# How a minibinder met a Bacillales CBS domain-containing protein

The starting design was a 91-residue helical minibinder that sat with its first and fourth helices against a CBS domain-containing protein from Bacillales.

Target sequence: MAVIEEVMTRSVETCSPSSSVIEVAKKMKELDVGVMPLEEGNQLVGLVTDRDIVINGLAEKETGDFKARDVMTKDPECVHPDTDINEAFNLMSEKQIRRLPVVDQNNQLAGIVSIGDLAVKLNENRESGDALDQISRPAKPEK

Starting binder: SSASSSSRRAILRRAERMMLRALDAGADDIADAIDEEEFEAFLSWLEENYGGEFSKEDLREELERAKAAKSPFAFMYILFRPLLFILNRNN

Predicted structure:
Amino acid sequence: MAVIEEVMTRSVETCSPSSSVIEVAKKMKELDVGVMPLEEGNQLVGLVTDRDIVINGLAEKETGDFKARDVMTKDPECVHPDTDINEAFNLMSEKQIRRLPVVDQNNQLAGIVSIGDLAVKLNENRESGDALDQISRPAKPEK
Amino acid sequence: SSASSSSRRAILRRAERMMLRALDAGADDIADAIDEEEFEAFLSWLEENYGGEFSKEDLREELERAKAAKSPFAFMYILFRPLLFILNRNN
């Protein structure tokens, strides 16, 4: 059983919910990502997506002085480091989520995963399993 | 310089459309998703209404860099910066 900890990105850049949306957009550009986790007091408090900024920021606000908390998704769907990757893949597919924060039991951000990362790992497990079966068959006396 | 409320709202909607098309297209299709005539119209509007605050040449260079980098987020940022300036001037 492969778990999220094996595939998650650990060194995740985050923003404060008090960050301006321009600061969040700049980080998305610099890191080439479309989602930004928000942390406060070493706790995950939300997510901001590229579409949140465009749709909920520019189109909805009468002012350019809005913060990440004003456009964020509160209480995002999360998984844990020990979550089975098949379970996480099914959750992401069912909820149409492309990226999930990974949190520990204290709601502290441990990483982030994408549905693409899960798909690659699931394919690698299938290929590695096949290769090990071939190698193991011919010459493995056990004690 | 300044812009009417109606003109400002129209440019925000057009910029939103441009950004969403680029984000939907993703890295491999970003160059085809950017409507260069529409981008030039946006630059002309900025120059006419806020000349001196934004360089059309700098924004064109940023566009070419975003296309070369295959970065829809870089393109989003190109539009987002001047739009926030516009919103702050009028509110």

Binder helix 1 lay along target D50, V54 and I55, with a salt bridge from binder D24 to target R51. Helix 4 ran from the target loop at D32 to G34, past the helical surface around I22, A25 and L58, to the loop at T63 to F66.

Every structure and effect here was predicted, and nothing came from a binding experiment. Each mutant was built on, and compared with, the reference, meaning the most favorable design up to that point. All mutations were in the binder.

## Along helix 4

A74->V enlarged a small side chain that rested against target K29. Computed binding went down, and the starting design remained the reference. Valine still touched only K29, so the added bulk found no new partner. Its beta-branched shape also suits a helix less well than alanine, which may explain the cost.

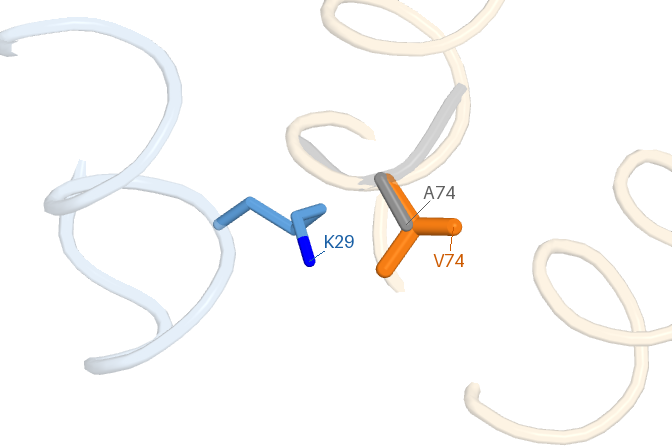
A74->V beside target K29, with the old side chain in gray, the new one in orange and the target in blue. Throughout, dashed lines are the polar contacts of just the one model drawn; the description keeps to bonds found in a majority of the models.

The next mutant combined M76->N and L87->K. M76 had touched target A25, D50 and V54, while L87 had leaned on target T63 and G64. Computed binding went up, and both mutations entered the reference.

N76 made no lasting contact, but K87 hydrogen-bonded to the backbone of target L58 and K61 and lay against L58 and T63. On helix 1, E16 gained target L58 and A59, and L23 gained target R51. Lysine can reach exposed backbone carbonyls at the end of a helix, a plausible source of the gain, although the two mutations were not separated.

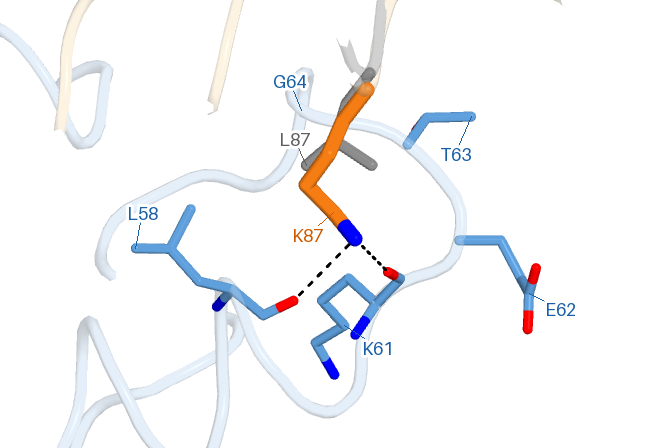
L87->K among target L58, K61, E62, T63 and G64.

F80->L trimmed an aromatic residue that had contacted target V21, I22, A25, I53 and L58. This sent computed binding up, and the mutant became the reference. L80 kept target I22, I53 and L58, while binder L84 picked up target L58 and binder Y77 lost target I22. Leucine may have let the helix settle more comfortably on this hydrophobic patch, despite covering less of it.

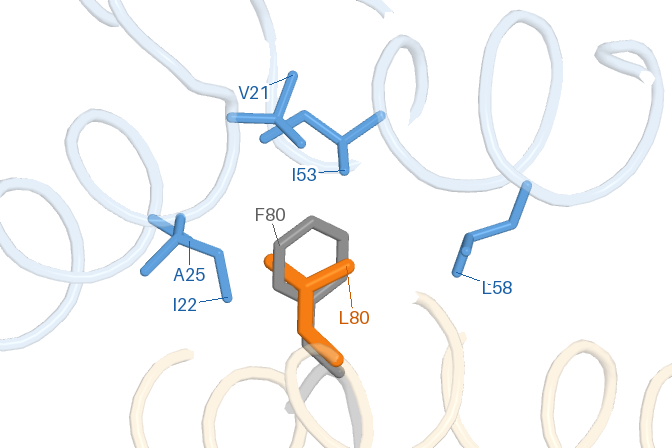
F80->L with target V21, I22, A25, I53 and L58.

## The polar edges

D24->E lengthened the salt-bridge partner of target R51, and A74->E put an acid where alanine had touched target K29. Together they drove computed binding far down, and neither was kept.

E24 had no stable partner, and E74 touched K29 without forming a salt bridge. The binder shifted: its E16 lost target L58 and A59, its L20 lost target I55, and its L12 reached target L58. The salt bridge may have depended on aspartate's shorter reach, though crowding at position 74 could also have contributed.

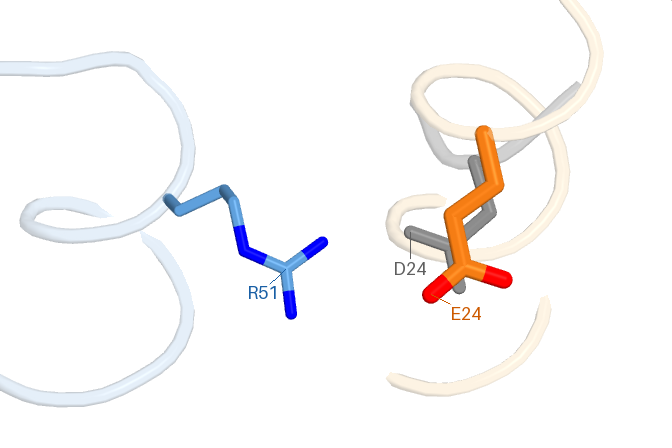
D24->E and target R51.

L23->I came with K87->E. L23 had contacted target D50 and R51, with a backbone hydrogen bond to R51, and K87 had bonded to the backbone of target L58 and K61. Computed binding went down, leaving the reference unchanged.

I23 kept its neighbors but lost the hydrogen bond, and E87 no longer engaged the target. Nearby, binder L84 lost target G64. Glutamate cannot donate hydrogen bonds to carbonyls as lysine does, which offers a likely explanation without clearing isoleucine of a share.

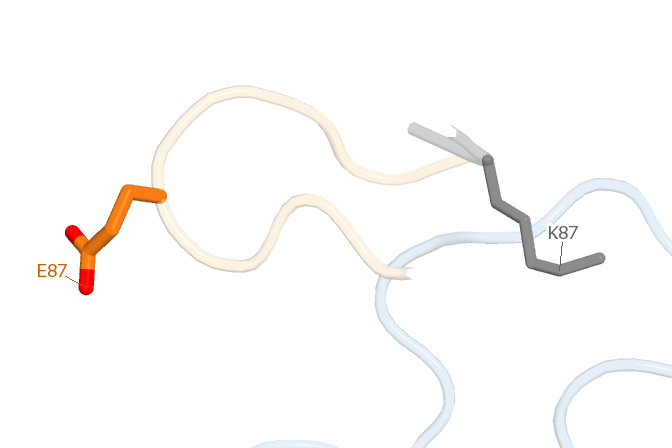
K87->E, with the old binder overlaid on the new pose.

## The D32 loop and the hydrophobic center

F73->K and L80->E introduced two charges. F73 had covered target M28, K29, D32, V33, G34 and D50, and L80 had met target I22, I53 and L58. The pair took computed binding down and was dropped.

K73 formed a salt bridge with target D32 but otherwise touched only M28 and V33, and E80 retained only target I53. Binder L23 also lost its hydrogen bond. The new ion pair probably could not repay the lost packing and the cost of a charge on a hydrophobic patch.

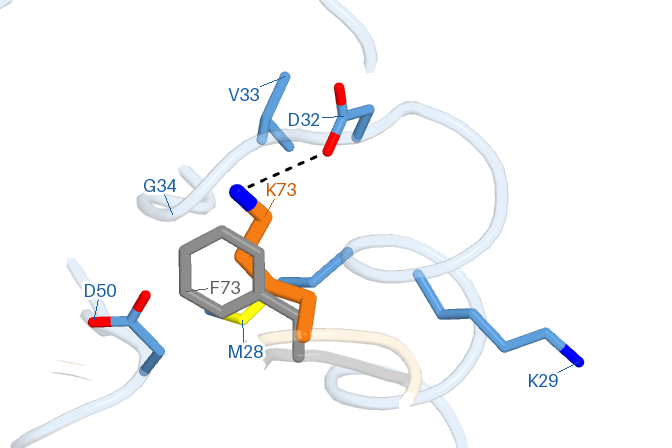
F73->K with target M28, K29, D32, V33, G34 and D50.

E16->R reversed a charge next to target V54, L58 and A59, while F73->L replaced the ring lying on target M28, K29, D50 and the D32 loop. Up went computed binding, and this mutant took over as the reference.

Both new residues kept their predecessors' partners, and binder K87 added target G64, so the contacts explained little. Arginine may have suited the acidic stretch around target E60 and E62, or leucine may have fitted more easily.

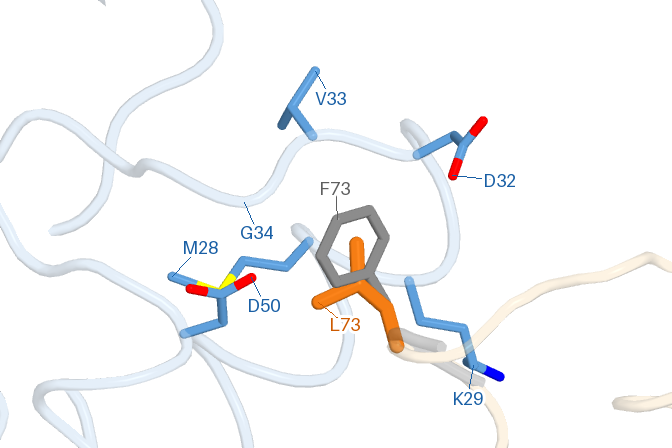
F73->L against target M28, K29, D32, V33, G34 and D50.

L73->D placed an acid on that same patch around target M28 and D32, and L80->F restored the original ring where leucine had touched target I22, I53 and L58. Computed binding went down, so both leucines stayed.

D73 rested only on target M28 and D50, with its charge close to the acidic D32 and D50, where repulsion was likely. F80 regained target V21 and A25, but binder L84 lost target L58. Since phenylalanine had already fared worse at 80, both mutations may have contributed.

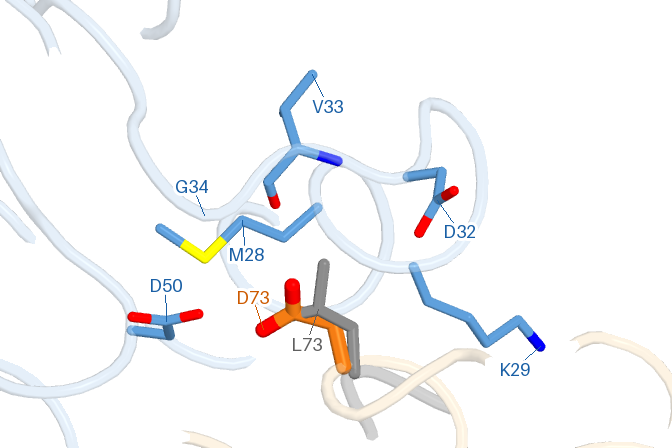
L73->D with target M28, D32, D50 and neighboring residues.

L80->I and R81->I changed adjacent residues. Both had touched target I22, and L80 had also reached target I53 and L58. Computed binding went down sharply, and the mutant was set aside.

The binder moved, with I80 now on target V54 and I81 on target A25 and K26. Binder R13 gained a salt bridge to target E60, but binder L73 lost target M28 and K29. Consecutive beta-branched residues may have prevented helix 4 from sitting as before.

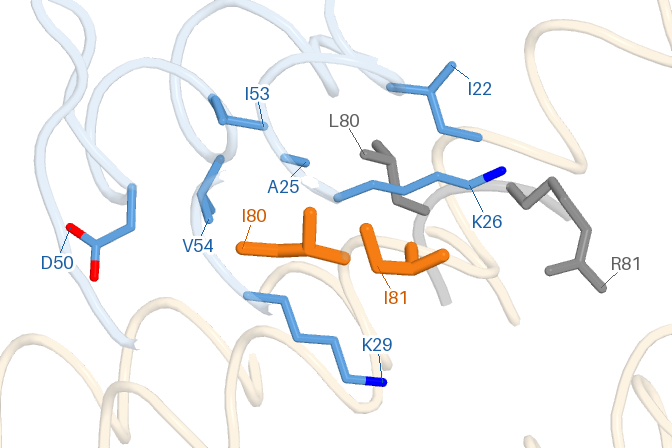
L80->I and R81->I with target I22, A25, K26, K29, D50, I53 and V54.

## Around target K29

Y77->G removed the side chain that lay across target A25, K26 and K29. Computed binding went a long way down, and tyrosine was retained. The mutant could not be placed reliably on the target, so there were no new contacts to read. Glycine takes away a broad packing surface and tends to destabilize helices, and either effect could have mattered.

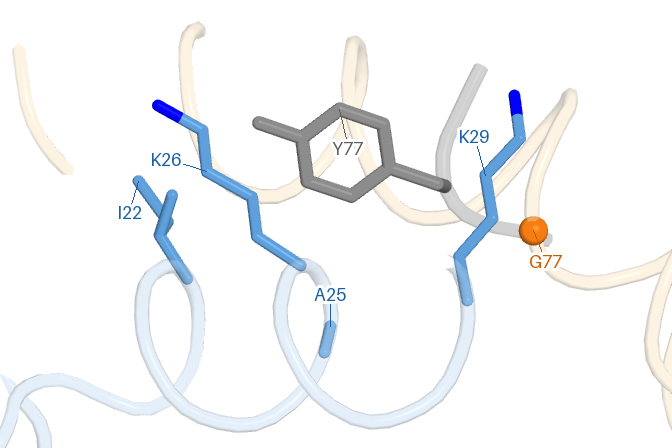
Y77->G with target I22, A25, K26 and K29.

S71->N altered a binder loop residue that had only grazed target D32. Computed binding stayed about level, and the reference kept serine. N71 made a hydrogen bond to the backbone of target K29. At the rim of an interface, such a bond may do little more than replace one with water.

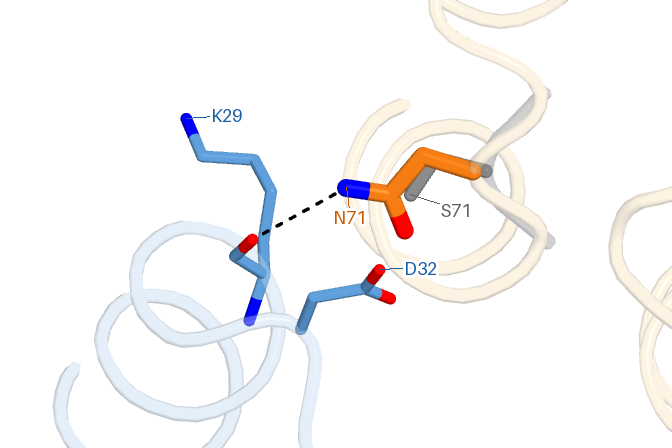
S71->N near target K29 and D32.

## From target D50 to F66

R16->S shortened the residue on target V54, L58 and A59, and L84->N replaced a leucine touching target V21, I22, L58, G64 and F66. There was little change in computed binding, and the pair was not carried forward.

S16 lost target V54, while N84 touched target I22 and hydrogen-bonded to target D65. Binder L12 reached target E62 and T63, and binder I86 gained a backbone hydrogen bond to T63, but binder K87 lost its bond to target L58. New loop contacts may have offset the losses.

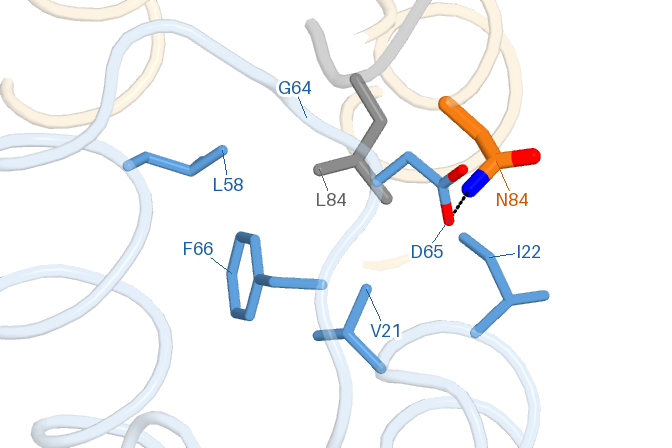
L84->N with target V21, I22, L58, G64, D65 and F66.

L23->F put a ring where leucine had met target D50 and R51. It brought computed binding down and was not kept. F23 preserved both partners and the backbone hydrogen bond, although distant binder K87 lost target G64. These contacts gave no clear cause; the ring may simply have been too bulky beside those charged residues.

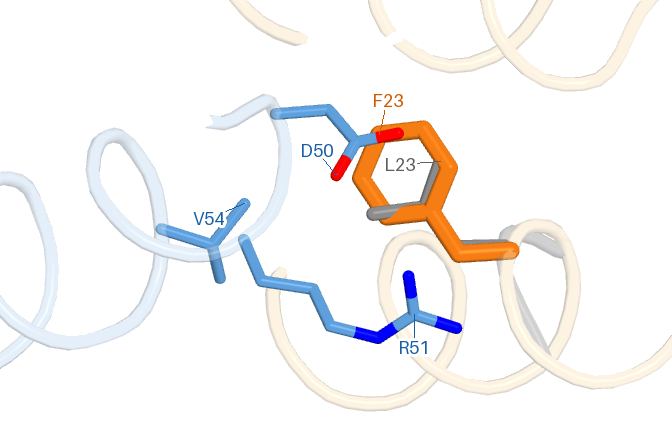
L23->F beside target D50, R51 and V54.

L73->F returned phenylalanine to the patch spanning target M28, the D32 loop and D50, while N76->D charged a residue that had just brushed target V54. Computed binding went far down, and the reference stood.

No dependable binding arrangement emerged. Earlier designs had docked with F73, so suspicion fell mainly on D76. The original methionine there had reached target D50, suggesting that an aspartate could be repelled by it, though this mutation was never tested alone.

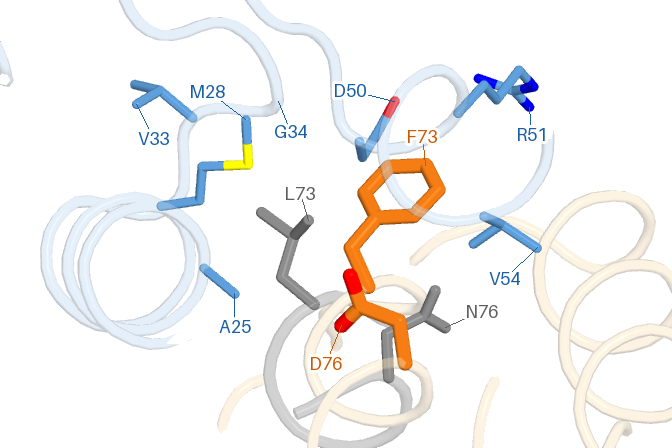
L73->F and N76->D overlaid on the earlier pose, with target residues including M28, V33, D50 and V54.

## The face around target I22 and A25

Y77->H offered a smaller, more polar ring in place of the tyrosine on target A25, K26 and K29. Computed binding went down steeply, and the mutation was discarded. The binder's position on the target became uncertain. Histidine probably could not reproduce tyrosine's coverage of the alanine and the lysines' hydrocarbon stems.

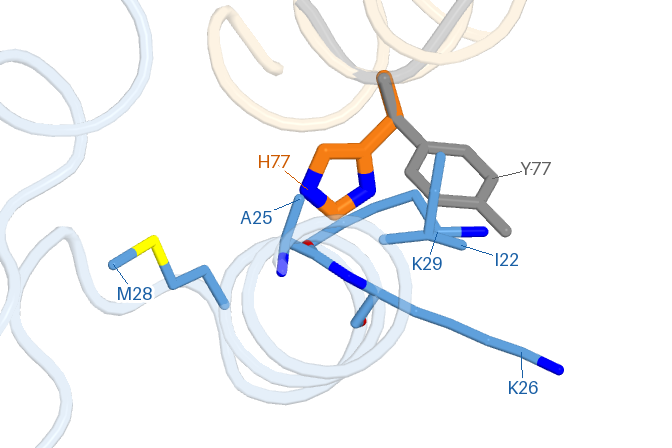
Y77->H overlaid on the earlier pose, with target I22, A25, K26, M28 and K29.

Y77->F removed only the hydroxyl from the ring on target A25, K26 and K29. Computed binding went far down, so Y77 stayed. F77 kept those partners and added target I22, while binder R16, L73 and L84 lost target A59, G34 and G64, respectively.

The hydroxyl appeared to matter, perhaps through solvation or ring positioning. However, no hydrogen bond from it to the target had been seen, and the contacts did not explain so large a drop.

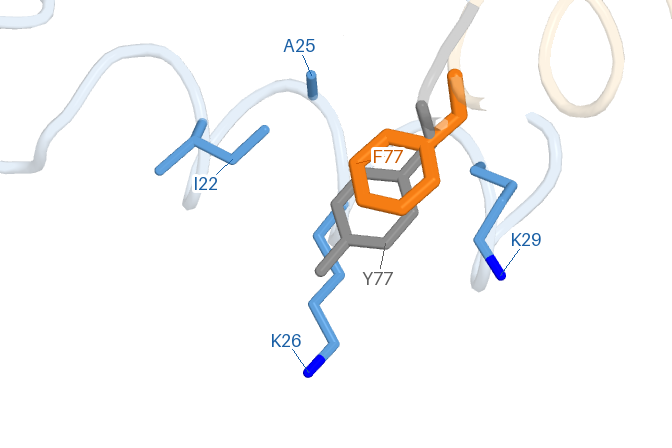
Y77->F against target I22, A25, K26 and K29.

L80->V shortened the side chain touching target I22, I53 and L58. Computed binding was essentially unchanged, and leucine remained in the reference. V80 reached only target I22, and binder K87 lost target G64. Filling this patch completely seemed unnecessary, and beta-branching at 80 alone was unlikely to explain the earlier double-isoleucine result.

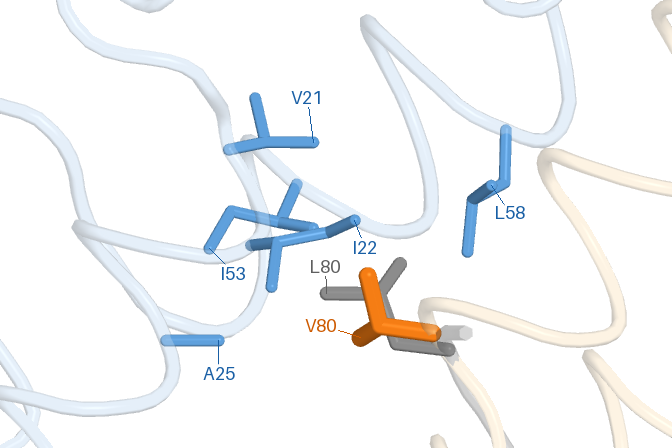
L80->V with target V21, I22, A25, I53 and L58.

## The helix 1 face

L20->M was paired with L23->E. L20 had rested on target V54 and I55, and L23 on target D50 and R51. Computed binding went down by a wide margin, and neither mutation was adopted. The prediction gave no trustworthy placement. Glutamate near target D50 may have been repelled despite the neighboring R51, but methionine's part could not be separated.

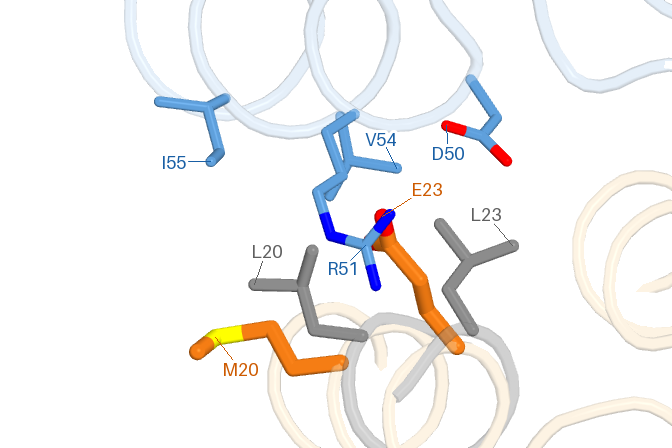
L20->M and L23->E overlaid on the earlier pose, with target D50, R51, V54 and I55.

## The whole interface

The best design overall carried E16->R, F73->L, M76->N, F80->L and L87->K. Its computed binding was far above that of the starting design, and its interface was predicted with confidence.

Final binder: SSASSSSRRAILRRARRMMLRALDAGADDIADAIDEEEFEAFLSWLEENYGGEFSKEDLREELERAKAAKSPLAFNYILLRPLLFIKNRNN

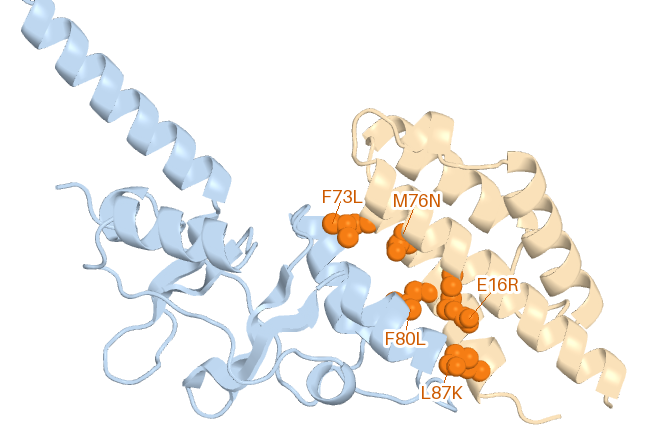
The final complex, with the target in pale blue, the binder in pale orange and side chains that differ from the start as orange spheres.

On binder helix 4, the predictions most clearly favored tyrosine at 77, lying over target A25, K26 and K29, where even phenylalanine was a poor substitute. They preferred a modest aliphatic residue at 80, either leucine or valine, and alanine at 74. Leucine at 73, neutral asparagine at 76 and a lysine at 87 that reached the target backbone all belonged to the favored design, although each arrived in a paired change. Positions 16 and 84 looked more flexible, tolerating small polar residues when changed together.

On helix 1, the predictions favored leucines at 20 and 23 and an aspartate at 24 paired with target R51. The things to avoid were extra bulk at 23 or 74, replacement of Y77 and adjacent isoleucines at 80 and 81. Paired mutants also argued against acids at 80 or 87, and at 23, 73 or 76, which lay near target D50.